The binder, a nanobody (VHH), covered a surface of bacterial carbon monoxide dehydrogenase subunit G made almost entirely of β-strands, where small side chains lay among charged ones. Every structure and binding outcome here came from computational prediction, not measurement. Residues were numbered sequentially along each chain, without an antibody numbering scheme.

Target: MQHASRSPMKLSGAYRFDVPRARLWQTLMDTSVVGSCIPGVSAFTPLGGDRYEIELSVRVGIVSGSYKGTLAITDAVEPESYRMTVEGSGARTEIRGSGSLALADDDEGTELSFEGDVQVTGVLARVGQRLMGTVAKSQIDRFFDCLRAKAAEG

Starting binder: QVQLVESGGGSAQPGGSLRLSCAVSGSISIILSAGWFRQAPGKQRELVARIKKSSTKINYADSVKGRFTISRDNGWNTVYLQSNSLKPEDSAVYYCNVVSFDFSRRSKEDYWGQGTQVTVSS

This is the structural model for those sequences.
């Protein structure tokens, strides 16, 4: 049985940005900036209604491959928080995720925090949660490092 | 649910040392920071030291810089305050603090311990 259901992998993190919440919010909602920060991205396209199409390639061992999916942002309260969901597939693998992101003032800057759940089924589910967690965390760190630089350019 | 339990307080001589510990337990979604505050009689509670998850910079009150060191384990289950070169003015109730973010309420949540007394005599 190749597609047994498993408990979601939990992810969380916190990142400091040296810009106010409003500026960081604008950066997070800028499709061009966000698209340029996703590692391996080939497309990040608005679909309307706070939905986005993502196409990307991953080159990390057995998880390597092309992936395509959609991201939806819901329950947004500018410039404070939103929820997101992701559905995607690639390399005979399905990915579903959901989570929340929040911005809080931190002195003259912003502290971004997130928490979420990711469920992976198919071929990637066999790599184990530790490897998938390491890869996911690395990708998220790279994204926010890039985003930090972009937000500071204003 | 969330519990913060301080230990390691007590009496010390001037110039002595105490190591405070704070055990953090319960369900916390994400810890943003952990720290120590203190309050002497008749004074407002003041920050002593704080570690943030989002930063490598550690905040110390000017009055304890060079004498106190905050640390924590990798899982944020225990937070420590190594208090060296103690002075009578360090006498206070010391409180452990943890700040988390509650995504359901869209707010930061402060959790506090019951406090541990530090008394530095002459």
């Amino acid at each position: 049985m190749q597609h047994a259901s498993r408990s979601p992998m939990k992810l969380s993190g916190a990142y400091r940005f040296d810009v106010p919440r409003a500026r960081l919010w604008q950066t997070l909602m800028d499709t061009s900036v966000v698209g340029s920060c996703i590692p391996g991205v080939s497309a990040f396209t608005p679909l309307g209604g706070d939905r986005y199409e993502i196409e990307l390639s991953v080159r990390v061992g057995i998880v390597s491959g092309s992936y395509k999916g959609t991201l939806a942002i819901t329950d947004a309260v500018e410039p404070e928080s939103y929820r997101m969901t992701v559905e995607g597939s690639g390399a005979r693998t399905e990915i579903r995720g959901s989570g929340s992101l929040a911005l809080a003032d931190d002195d003259e800057g912003t502290e971004l925090s997130f928490e979420g759940d990711v469920q992976v089924t198919g071929v990637l589910a066999r790599v184990g949660q530790r490897l998938m967690g390491t890869v996911a965390k690395s990708q998220i760190d790279r994204f926010f490092d890039c985003l930090r630089a972009k937000a500071a350019e204003g | 649910q969330v519990q913060l339990v301080e230990s390691g307080g007590g009496s010390a001589q001037p110039g002595g040392s105490l190591r405070l510990s704070c055990a953090v337990s319960g369900s916390i979604s994400i810890i943003l920071s952990a720290g120590w505050f203190r309050q002497a009689p008749g004074k407002q509670r003041e920050l002593v030291a704080r570690i943030k998850k989002s930063s490598t910079k550690i905040n110390y009150a000017d009055s304890v810089k060079g004498r106190f060191t905050i640390s924590r384990d990798n899982g944020w289950n225990t937070v420590y305050l190594q208090s060296n070169s103690l002075k009578p003015e360090d006498s206070a109730v010391y409180y452990c603090n943890v700040v988390s973010f509650d995504f359901s309420r869209r707010s930061k949540e402060d959790y506090w311990g019951q406090g541990t007394q530090v008394t530095v005599s002459s």

The starting design served as the first lead. Its CDR3 residue F103 lay across target S100, L101, A102, S113, F114 and E115. In CDR2, S54 sat against target A14, Y15 and R16 and hydrogen-bonded to E111. Binder K52 and K108 formed salt bridges with target D106 and E111, respectively.

In trial 1, with K52→R/F103→L, predicted binding came out far weaker than for the current lead. The variant could not be placed reliably on the target. Arginine kept the charge facing target D106 but changed its reach, while leucine gave up the flat ring spanning the strands. Either could have been responsible.

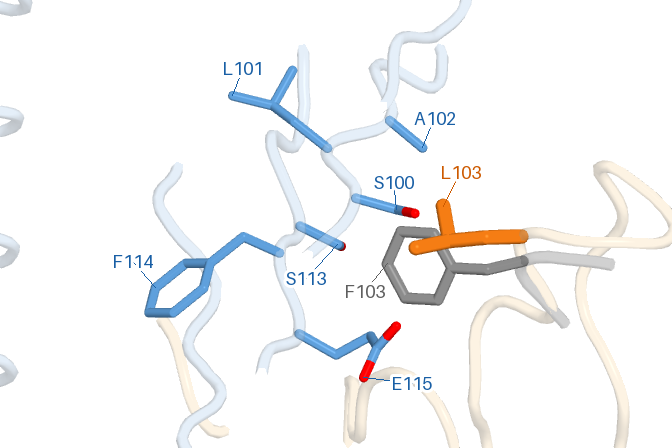
F103→L beside target S100, A102, S113 and E115, with the old side chain gray, the new one orange and target residues blue. The close-ups each come from a single predicted structure, whose polar contacts are dashed; a bond that most other predictions lack is treated as absent in the text.

The S29→T/F103→Y variant of trial 2 was predicted to bind far more weakly than the current lead. Its position was uncertain. S29, in CDR1, had only grazed target E115, so the hydroxyl added to the well-seated F103 ring seemed the likelier cause, though the two were not separated.

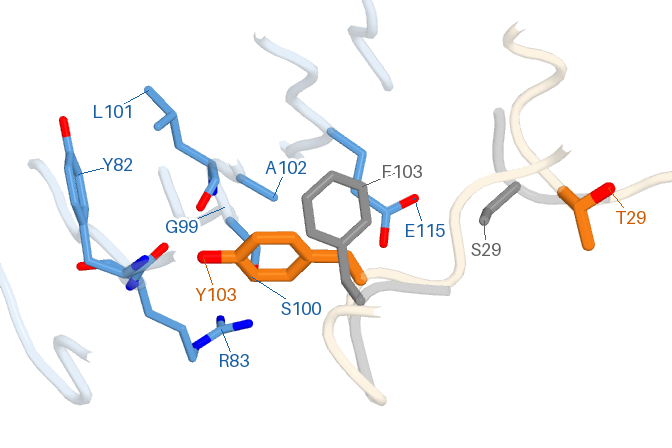
S29→T/F103→Y laid onto the earlier design's pose, with target Y82, R83, S100, A102 and E115.

Trial 3 made I31→P, and the predicted outcome was a large loss of affinity. I31 had no lasting target contact, yet the variant found no dependable binding position. Proline restricts the backbone and removes an amide hydrogen, so it may have distorted CDR1.

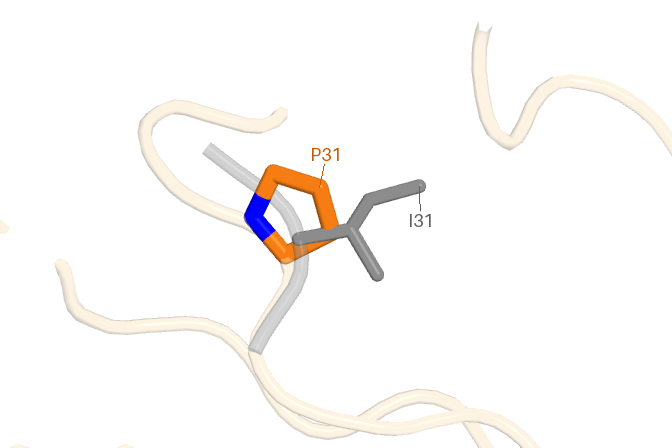
I31→P, with no target residue close enough to be drawn.

In trial 4, the modelled hold of L32→E/K53→N/S54→I was far looser than the current lead's. No trustworthy complex emerged. Glutamate put a negative charge where L32 had met target E111, asparagine shortened the side chain resting on target A14, and isoleucine removed the hydroxyl from position 54. Any of these could have hurt.

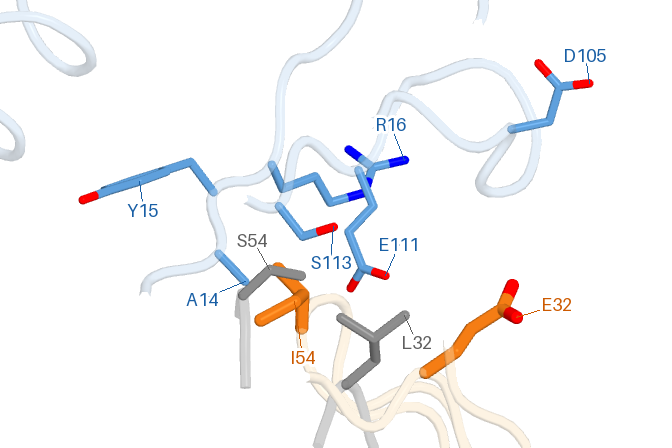
L32→E and S54→I with target A14, Y15, R16 and E111.

In trial 5, K53→R/D110→E won on predicted affinity and became the current lead. K53 had touched only target A14, whereas R53 also covered G13. Glycine leaves the strand backbone exposed, which plausibly suited the flat guanidinium group. Position 110, in CDR3, had no persistent contact before or after, but its contribution could not be excluded.

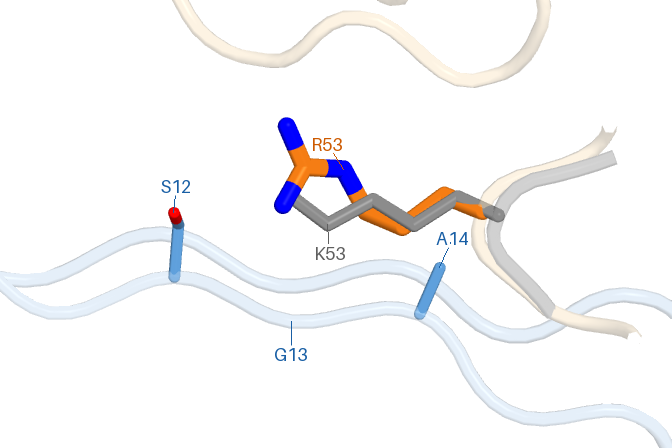
K53→R beside target S12, G13 and A14.

In trial 6, S55→T/F101→Y was expected to improve binding, and both mutations were carried forward. Y101 in CDR3 rested on target A102 as phenylalanine had, and position 55 in CDR2 still made no regular contact. Elsewhere, binder I30 gained contact with target S113, and binder R106 with target E80. The loops may have settled a little differently.

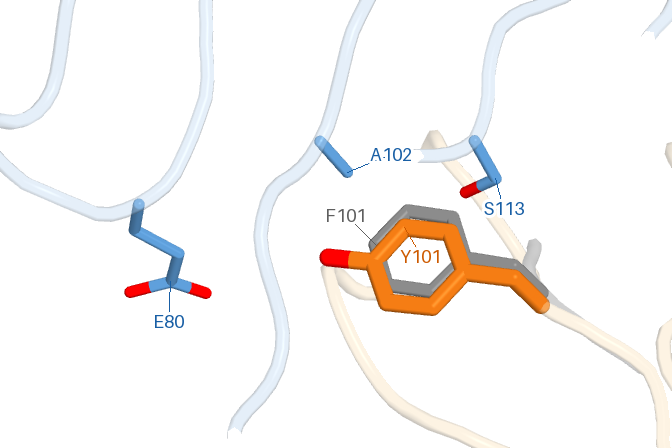
F101→Y with target E80, A102 and S113.

With S54→I/Y101→N, in trial 7, computed binding came out far weaker than for the current lead. The binder's placement became unreliable. Isoleucine brought bulk to the site beside target A14 and Y15 with no side-chain donor for E111, while asparagine removed the ring over target A102. Both changes were plausible causes.

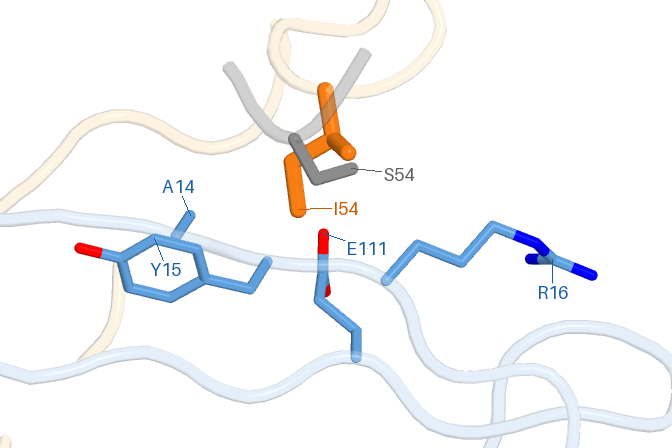
S54→I beside target A14, Y15, R16 and E111.

Trial 8's I30→L/Y101→F/F103→L variant was predicted to show far weaker binding than the current lead. It had no well-defined position. Leucine moved the branch point of the CDR1 side chain touching target S12, G13 and S113, and position 101 reverted to its starting residue. The loss of the F103 ring, shared with trial 1, was a reasonable suspect.

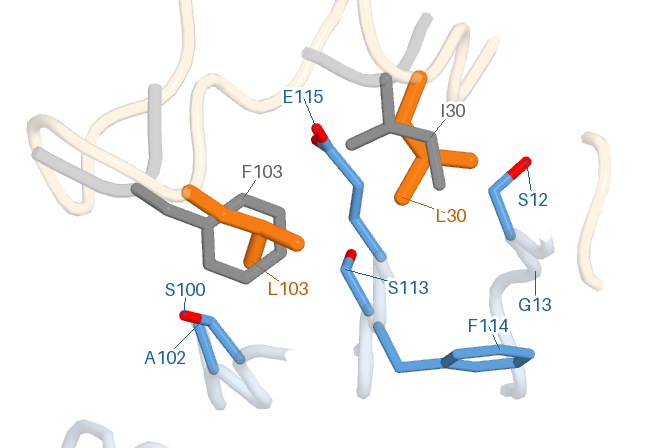
I30→L and F103→L with target S12, G13, A102, S113 and E115.

Trial 9 introduced S54→G/K108→D, and the prediction was a steep drop in affinity. No credible arrangement was found. Both mutations affected partners of target E111: glycine removed the serine hydroxyl, and aspartate replaced a salt bridge in CDR3 with likely repulsion.

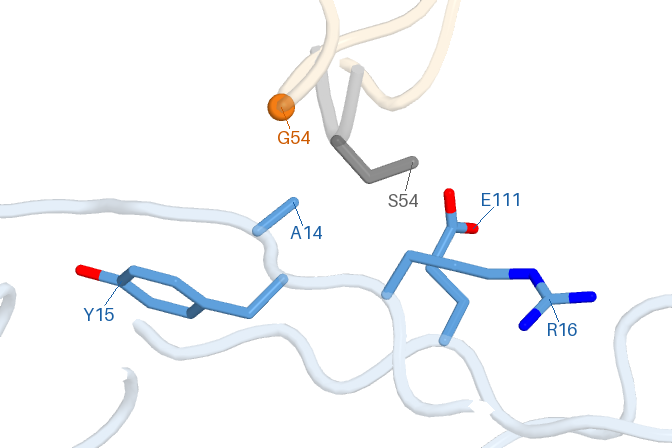
S54→G laid onto the earlier design's pose, with target A14, Y15, R16 and E111.

Judged against the current lead, K52→R/Y101→H/F103→S in trial 10 had a far looser predicted hold. Its placement was again unresolved. Besides altering the partner of target D106, it made both CDR3 aromatics near target A102 smaller and more polar, probably leaving much of that patch uncovered.

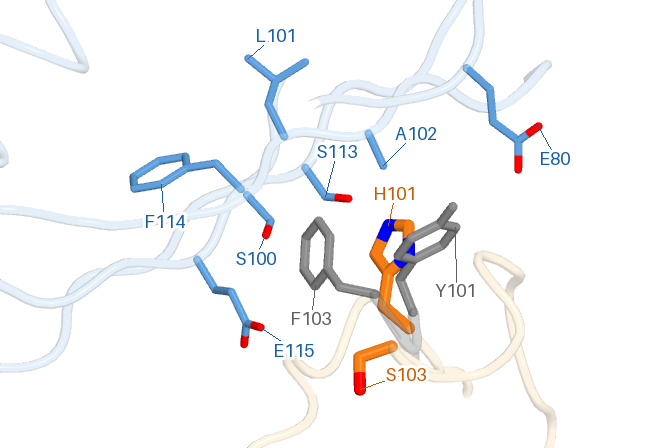
Y101→H and F103→S laid onto the earlier design's pose, with target E80, S100, A102, S113 and E115.

In trial 11, K52→R/F103→Y lost heavily to the current lead on predicted affinity. R52 kept the salt bridge to target D106 and added one to E111. Y103 retained most of the ring's contacts and hydrogen-bonded to target S113 and to the backbone of S113 and F114. These gains did not explain the result, although burying polar groups can cost more than their new bonds repay.

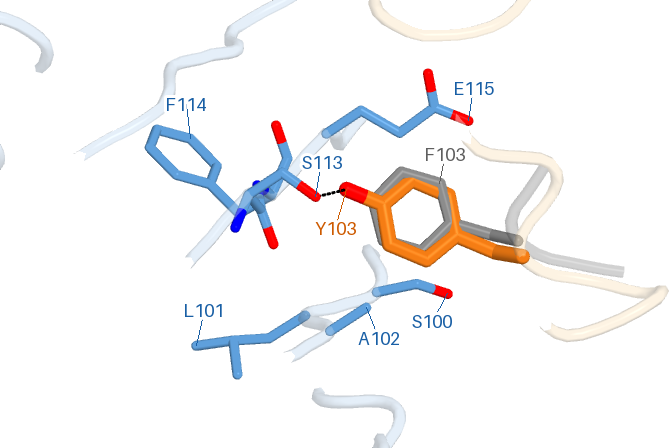
F103→Y with target S100, L101, A102, S113, F114 and E115.

In trial 12, L32→S was expected to weaken binding greatly. In the current lead, this CDR1 leucine only brushed target A14, E111 and S113, and serine kept just a faint contact with E111. Binder Y101 gained target S113, but binder I30 lost it, and binder R106 lost its hydrogen bond to target S81. Leucine's bulk may have supported the neighboring loops.

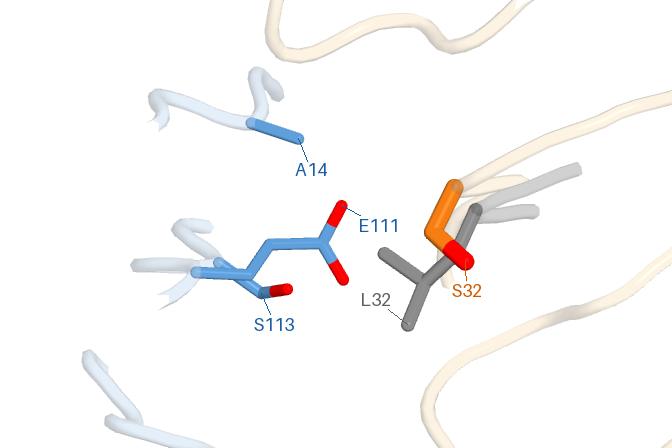
L32→S with target A14, E111 and S113.

With I30→V, in trial 13, predicted binding came out stronger, making this variant the current lead. V30 kept target S12 and S113 and exchanged G13 for E115. Binder R53 gained hydrogen bonds to target S12, including its backbone, and binder L32 settled against target E111, while binder R106 let go of target E80 and S81. The shorter, still β-branched side chain may have let this edge of the binder sit closer.

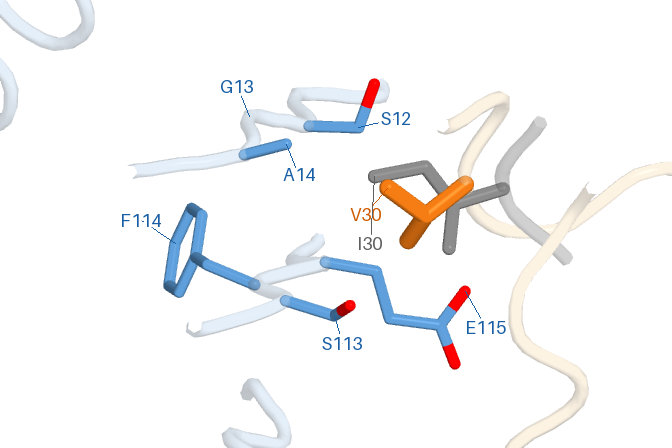
I30→V with target S12, G13, S113 and E115.

The D102→S variant of trial 14 was predicted to bind about on par with the current lead and was not kept. Although flanked by the CDR3 aromatics, neither side chain consistently met the target, so the charge there seemed to matter little.

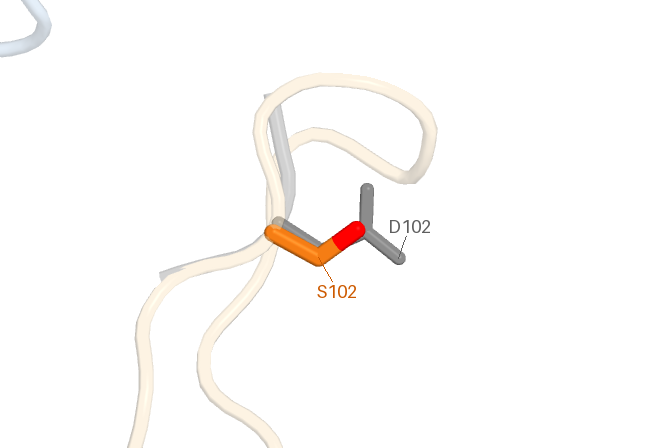
D102→S, with no target residue near enough to be drawn.

Trial 15 made K108→R, with essentially no change in predicted affinity, so lysine stayed. Arginine preserved the salt bridge with target E111 and added a hydrogen bond to the backbone of target D105. The shared positive charge was probably what counted.

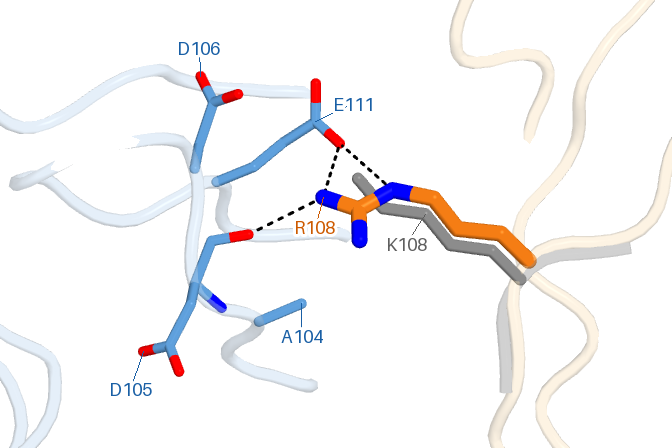
K108→R with target A104, D105, D106 and E111.

In trial 16, the modelled hold of S33→A/T56→G/V99→I was firmer than the current lead's, and all three mutations were kept. These positions, in CDR1, CDR2 and CDR3 respectively, made no sustained target contact before or after. Contacts therefore did not explain the gain, which may have come from loop shape or internal packing.

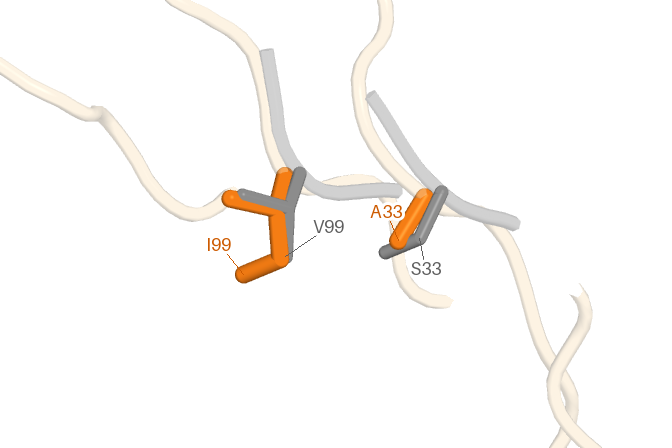
S33→A and V99→I, with no target residue within drawing range.

The best design overall was that of trial 16, carrying I30→V/S33→A/K53→R/S55→T/T56→G/V99→I/F101→Y/D110→E. It was predicted to bind far better than the start, with a confidently modelled interface in which binder T55 also touched target R16.

Final binder: QVQLVESGGGSAQPGGSLRLSCAVSGSISVILAAGWFRQAPGKQRELVARIKRSTGKINYADSVKGRFTISRDNGWNTVYLQSNSLKPEDSAVYYCNVISYDFSRRSKEEYWGQGTQVTVSS

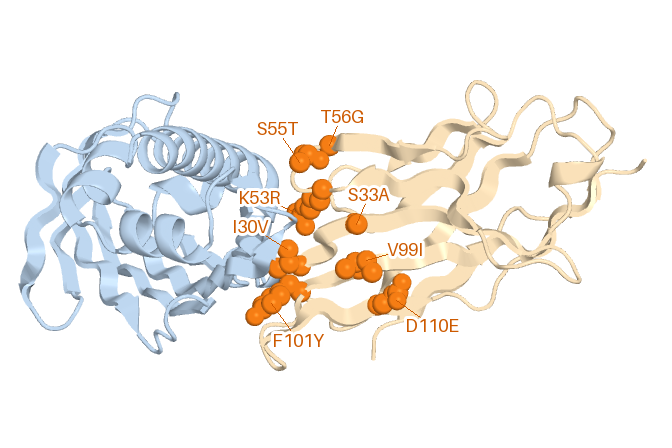
The whole final complex, with the target pale blue, the binder pale orange and side chains differing from the start as orange spheres.

For this target, the predictions favored aromatic cover over the strands around A102 and S113, from phenylalanine at binder position 103 and tyrosine at 101. They favored positive partners for the acidic patch: lysine at binder 52 for target D106, and lysine or arginine at binder 108 for target E111, which also took a hydrogen bond from binder S54. Near target S12 to A14, they preferred a compact valine at binder 30 and arginine at 53, with leucine retained at 32.

The clearest changes to avoid were proline at binder 31 and serine at 32, each sharply unfavorable alone. Every variant that altered binder K52, S54 or F103, or put an acid near target E111, also fared far worse in the predictions, though always with other mutations present. Extra hydrogen bonds and salt bridges did not by themselves ensure better predicted binding.